The target was an ElaA family protein. Its binding site consisted mainly of strands and loops, where a patch of hydrophobic side chains lay beside an arginine and a lysine.

Target sequence: MNWKTLDFEQLTARELYLILRARSAVFVVEQSHVHLDPDGRDETGTHVFAAEDMSRSMPVLAYARIHEGDAEDPEVVVDKILTSPLRRGDGTAHALIERVLAVTAERWPGRRVRLTAPVSLRGFYEAFGFRKTEGPFLEHGMPYIGLTRKSRQPRETSGANNAQFAPGESATTYELL

The starting design, a helical minibinder of 63 residues: LLAMYKKRYQALYDEFQRELAKVAGGGKKAKRRVPDLYEAKFLPLTLELEKDQKKEKARQARQ

Folding the sequences together gives this model.
């Protein structure tokens, strides 16, 4: 697989189209969830994805979006996590999360990483060092939890607090593995 | 199929919120126990849903 990590302005129009097509195929069609998936946060995100032959119906095989925190909310947030239905059961999801965590460690050393995930995926994320810090809650009628992973560096949390978690549609992956 | 499970999830979530309100003034042990209990209650429903979805796909494939 050919991995790319690009900020929004670095994406070609074709890459953006294929990313949004994959997100629509998984989050809207496969998950039967009618919503506006492009949520206004793509333009400031970092896009991590694997693509392959553009002649396939879904050339994007794995994808995640990363949001840098700020001084008041310094956690790195990962959302829109998906794998193609054609790449389930073969280790692709594991490779995606490894890549995402490598990117976060390189770009934002010392920062905690946060995501939301279906309750059924808790064990998968715990294997990467995530722990539950919020929930359960419903996201579009389905049960989710919030998960946070500490940096391997000294803790640098300032003002971040799991007691104030506000769920959103930014992490809506049901079938990943 | 999914709509039925979403109703069950919602009912369980409403129960969770009522139980959570009962311990809002409690110590950290009580505040941690209720969410953990209800997370454990959501998982069997998800397993049922997955099983029913497999049955539905198998039935449609034979049509």

None of these binders was made or assayed, and all structures and outcomes were computed predictions.

On the binder's first helix, L2, K6 and Y9 gathered around target M142, and K6 hydrogen-bonded to the backbone of target H140. Binder Y13 lay against target F137 and L138, and binder F16 against target P136. On the second helix, D36 formed a salt bridge with target K132, while E39 paired with both K132 and R122. Binder F42 covered target P136, L138 and P143, and binder L43 met target S120.

Trial 1 combined L2→Q with L49→V and was inferior by the score to the starting design, which remained the running best. Binder L2 had rested on target M142, whereas glutamine only grazed target Q31. The shorter V49 gave up a faint contact with M142, although binder T46 gained one with target V119. Uncovering the methionine may have been the cost, but neither replacement was isolated.

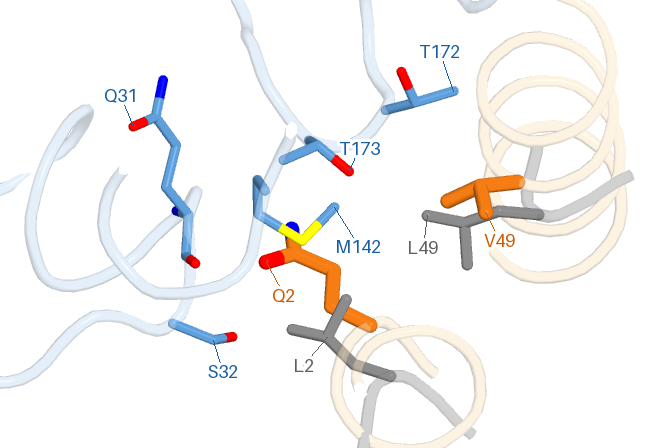
L2→Q and L49→V near target Q31, S32 and M142, with old side chains in gray, new ones in orange and target residues in blue. These views use one predicted model apiece and draw its polar contacts as dashes; the discussion ignores those that don't recur across predictions.

Trial 2 introduced Y9→N, F16→W and E39→K, which were predicted to diminish binding greatly. The variant could not be placed reliably on the target. The original rings had covered target M142, P143 and P136, and binder E39 had paired with target R122 and K132. A lysine facing those positive charges was probably repelled, though the other replacements could also have contributed.

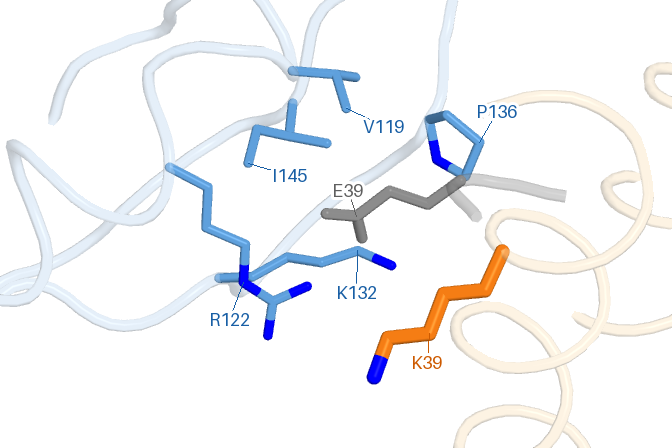
E39→K, overlaid on the earlier pose, among target V119, R122, K132 and I145.

In trial 3, F16→W alone was far inferior by the score. Phenylalanine had lain against target P136, but tryptophan found no lasting partner. Binder L37 and Y38 came into contact with the target, while binder Y13 left target F137, D36 lost its salt bridge, and E39 ceased packing against target R122. Such scattered changes suggested that the larger ring had shifted the binder's seating.

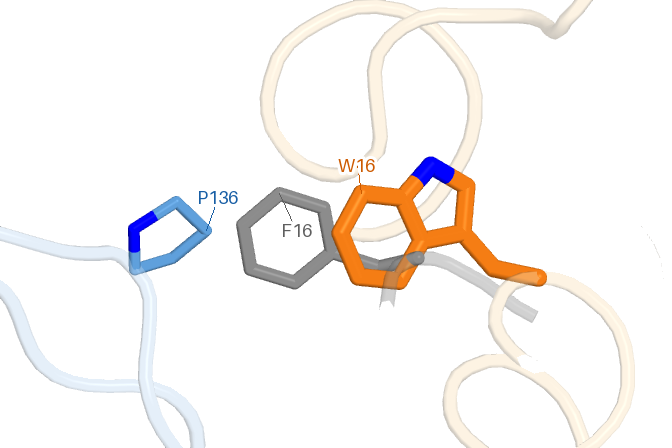
F16→W beside target P136.

The replacement in trial 4, E50→F, was expected to enhance affinity. The glutamate had made no consistent contact, whereas phenylalanine reached target S120 and, near the end of the target chain, T173 and E175. An aromatic ring can rest on the carbon atoms of polar residues, and this one appeared to extend the interface that way. The variant became the running best.

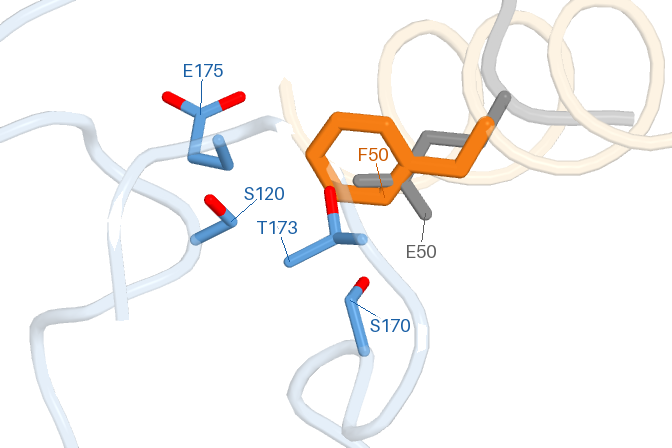
E50→F with target S120, T173 and E175.

Trial 5 made Y13→L, F50→M and K54→L, and the result was far inferior by the score. No dependable bound arrangement emerged. Binder Y13 had covered target F137 and L138, F50 had occupied the patch around target S120, and K54 had merely brushed target T172. Removing the rings seemed the likelier cause, but their effects could not be separated.

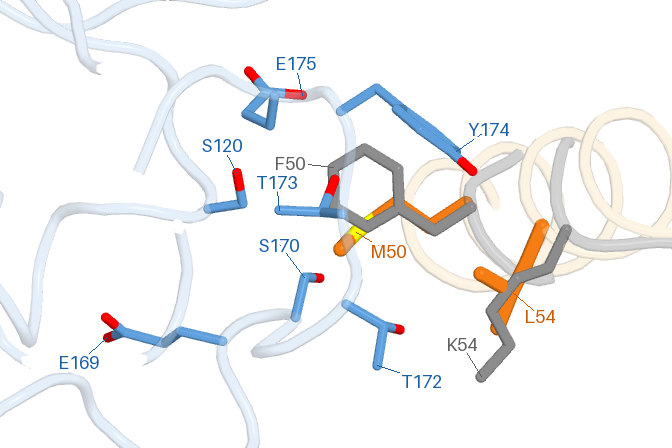
F50→M and K54→L, overlaid on the earlier pose, near target S120, T172, T173 and E175.

Together, K6→Q, F50→H and K57→M in trial 6 were predicted to diminish binding. Glutamine kept the hydrogen bond to target H140 but lost contact with M142, which binder L49 now met. The smaller, more polar histidine only skimmed target S120, E175 and L176, and position 57 stayed out of the interface. Looser packing at position 6 or 50 was a plausible explanation.

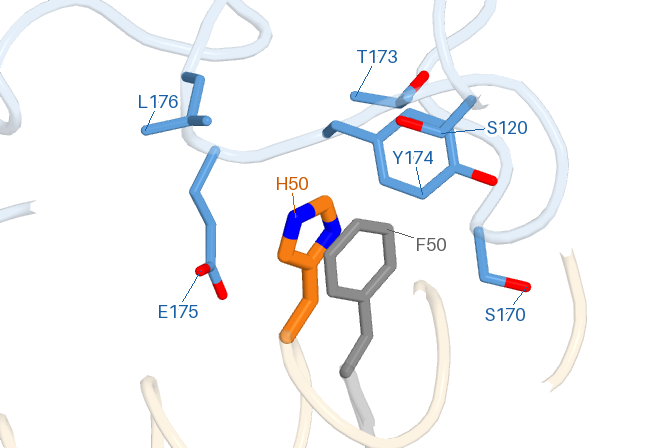
F50→H near target S120, T173, E175 and L176.

Trial 7, with P35→A, F50→E and Q60→R, was about level by the score, and the running best was retained. Alanine grazed the same residues as proline, and position 60 remained unengaged. Glutamate exchanged the ring's contacts for one with target Y174, while binder Q10 gained target L138. These contacts may have compensated, so the advantage of F50 appeared to depend on its context.

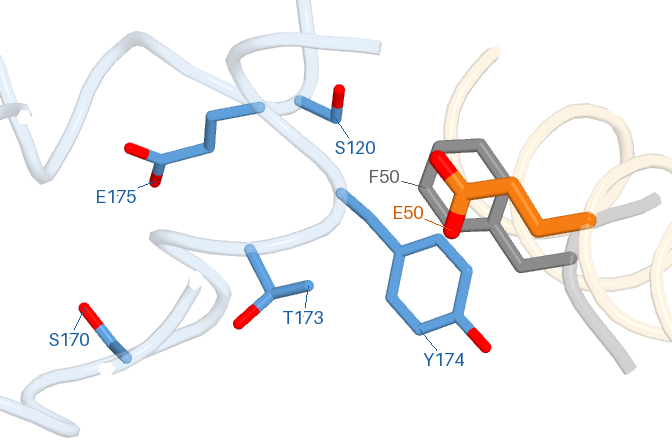
F50→E near target S120, T173, Y174 and E175.

In trial 8, L2→E was expected to reduce affinity. The leucine's contact with target M142 disappeared, and glutamate established nothing in its place. A carboxylate is a poor partner for a nonpolar methionine side chain, a reading that also fitted the polar glutamine of trial 1.

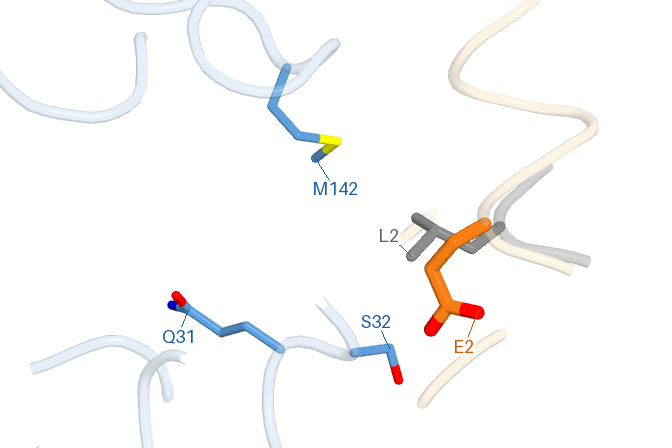
L2→E near target Q31, S32 and M142.

Trial 9 made only Y13→F, which was predicted to diminish binding sharply. Tyrosine had lain on target F137 and L138, and without its hydroxyl the binder had no trustworthy placement. No hydrogen bond to the target had been identified for that group, so the contacts did not explain so large a loss.

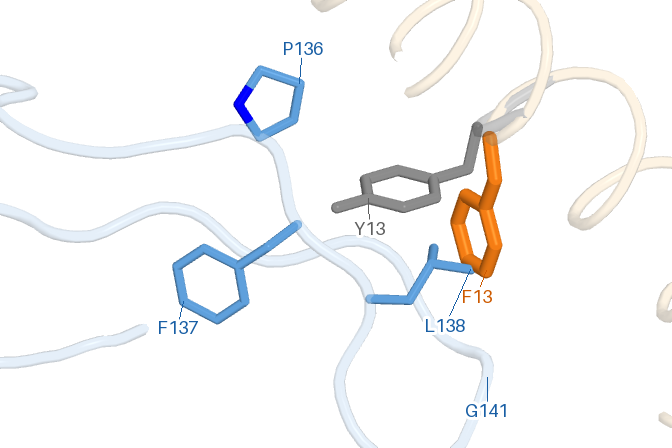
Y13→F, overlaid on the earlier pose, with target P136, F137 and L138.

Trial 10 brought together Y13→M, F16→Y and F42→L and was superior by the score. Methionine kept target F137 and L138 and added P136, on which binder Y16 also rested. L42 retained target P136 and P143 but released L138, and binder L43 gained target V119. A flexible methionine and a smaller leucine may have fitted together better around the proline, although no single replacement could be credited. All three entered the running best.

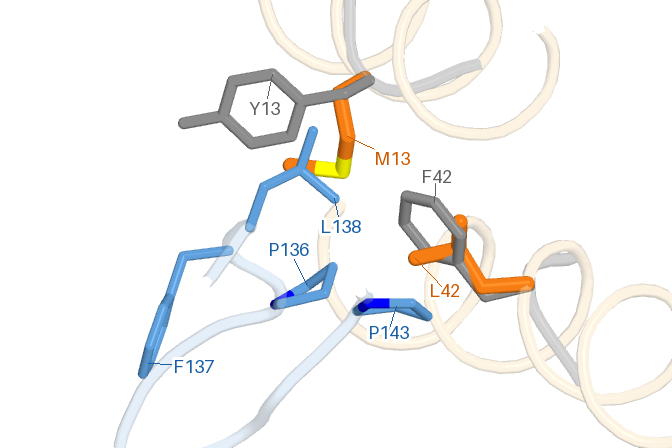
Y13→M and F42→L with target P136, F137, L138 and P143.

K6→Y and E39→K, in trial 11, were expected to reduce affinity severely. No reliable complex was obtained. Binder K6 had held the loop at target H140 to M142, and E39 had bridged target R122 and K132. As in trial 2, charge reversal was the natural suspect, but again it was not tested alone.

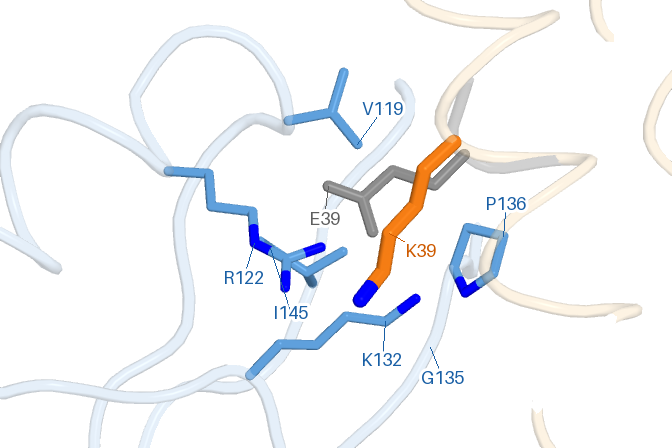
E39→K, overlaid on the earlier pose, near target V119, R122, K132 and I145.

Trial 12 paired M13→L with L43→Y and proved far inferior by the score. Leucine still met target F137 and L138 but no longer reached P136. Tyrosine kept the contacts with target V119 and S120. Elsewhere, binder E39 lost target I145 and binder Q10 gained L138. The branched leucine may have fitted poorly, or the bulky tyrosine may have displaced E39, one helical turn away.

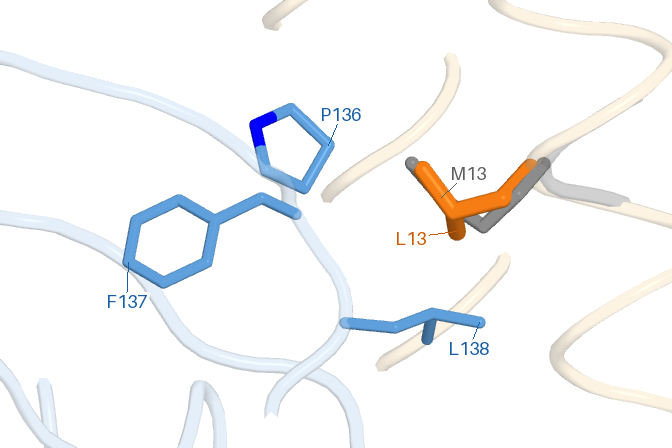
M13→L with target P136, F137 and L138.

In trial 13, Y9→R and F50→R were predicted to diminish binding greatly. The binder's position became uncertain. Its Y9 had covered target M142 and P143, and its F50 had met target S120 and E175. A charged, strongly hydrated arginine was probably a poor substitute on the methionine and proline, though either replacement could have been responsible.

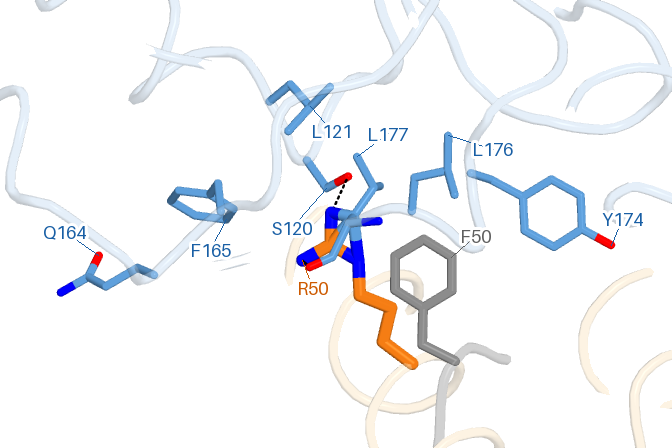
F50→R, overlaid on the earlier pose, near target S120, L121, Y174 and L176.

Trial 14 combined M13→Y with P35→A and was inferior by the score. The restored tyrosine touched target F137 and L138 but not P136, which binder Y38 now contacted. Binder D36 lost its salt bridge, and E39 its packing against target R122 and I145. Since position 35 remained marginal, the result suggested that methionine suited position 13 better alongside Y16 and L42.

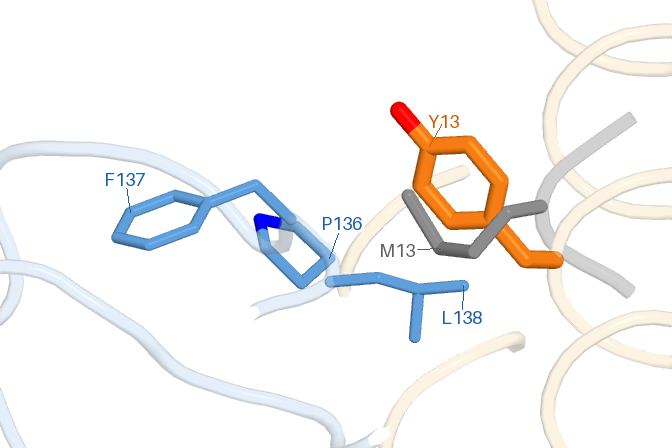
M13→Y with target P136, F137 and L138.

Trial 15 combined Y9→F with P35→A and was predicted to boost binding. Phenylalanine covered target M142 and P143 as tyrosine had, alanine kept the proline's glancing contacts, and binder L2 loosened from M142. The contacts therefore did not explain the gain. A less polar ring may have suited the hydrophobic surface, or alanine may have steadied the second helix. Both replacements passed into the running best.

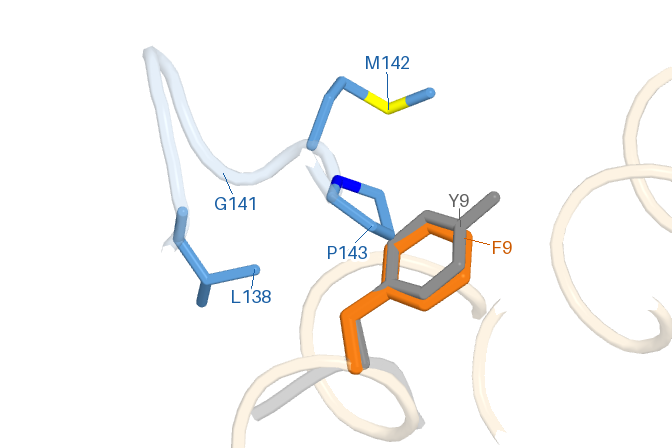
Y9→F with target L138, G141, M142 and P143.

D14→N, Y16→F and K54→A left predicted affinity essentially unchanged in trial 16 and were not kept. Position 14 had no stable partner before or after, and alanine removed only a fleeting contact with target E175. Either ring at position 16 lay on target P136, which suggested that the hydroxyl mattered little there.

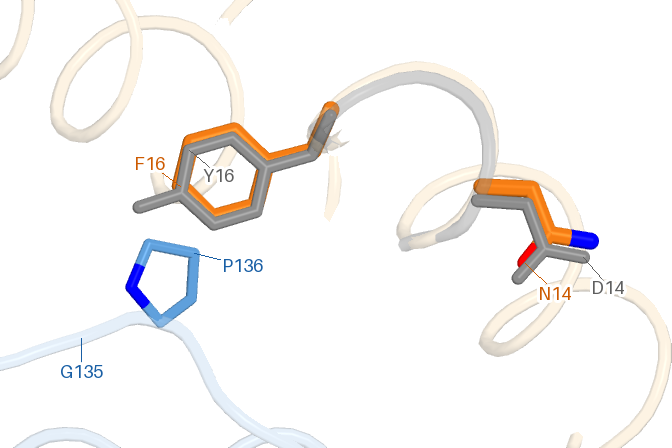
Y16→F and D14→N near target G135 and P136.

In trial 17, K6→I and L42→I were expected to reduce affinity. I6 still touched target G141 but lost the hydrogen bond to H140, which a hydrocarbon side chain cannot supply. I42 added target V119 to its contacts with P136 and P143, while binder L43 lost V119 and E39 lost I145. Either the missing bond or the redistributed packing could have accounted for the decline.

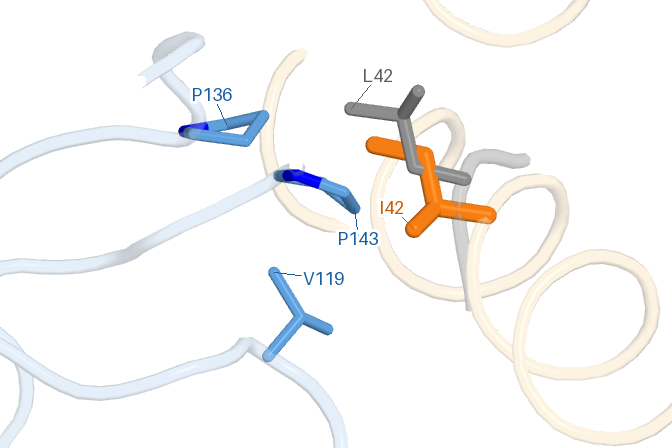
L42→I with target V119, P136 and P143.

Trial 18 introduced L2→Y, E39→H and L42→K and was far inferior by the score. The variant had no convincing position on the target. Binder L2 had been peripheral by then, but histidine removed the negative charge facing target R122 and K132, and lysine put a charge where leucine had covered target P136 and P143. Those two mismatches were the likeliest causes.

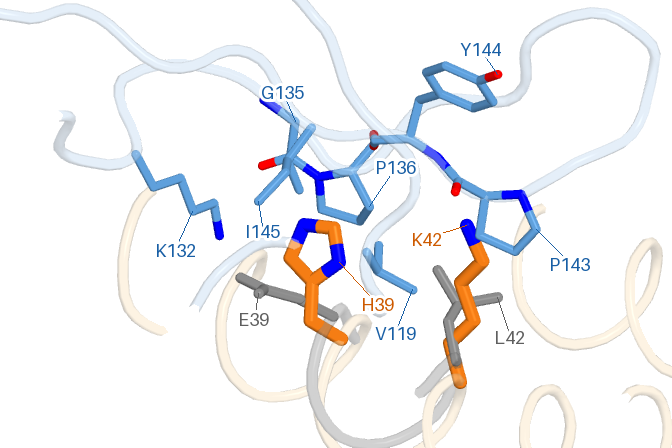
E39→H and L42→K, overlaid on the earlier pose, near target V119, K132, P136 and P143.

The best design overall came from trial 15. It carried Y9→F, Y13→M, F16→Y, P35→A, F42→L and E50→F, had a confidently predicted interface, and was far superior by the score to the starting design.

Final sequence: LLAMYKKRFQALMDEYQRELAKVAGGGKKAKRRVADLYEAKLLPLTLELFKDQKKEKARQARQ

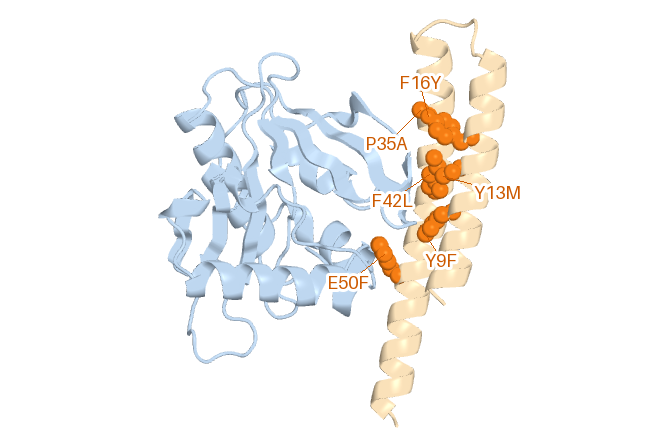
The whole final complex, with the target in pale blue, the binder in pale orange and side chains that differ from the start as orange spheres.

The predictions favored a binder that covered target P136, F137, L138, M142 and P143 with closely fitted, largely nonpolar side chains. That meant phenylalanine at binder position 9, methionine at 13, tyrosine or phenylalanine at 16, and leucine at 42. Binder L43 and T46 extended the cover to target V119, while Q10 met target L138 and L49 met target M142. The favored polar anchors were binder D36 and E39, with their negative charges opposite the target's K132 and R122, and a hydrogen-bond donor such as K6 at the backbone of target H140. At the edges, leucine was preferred to glutamate at binder position 2. Phenylalanine at 50 helped when introduced, although it was not among the final design's firm contacts.

The predictions disfavored tryptophan at binder position 16 and phenylalanine at 13, each tested alone. On the less direct evidence of combined replacements, they also argued against losing the acid at 39, placing leucine at 13, or putting strongly polar or charged side chains at 9 or 42.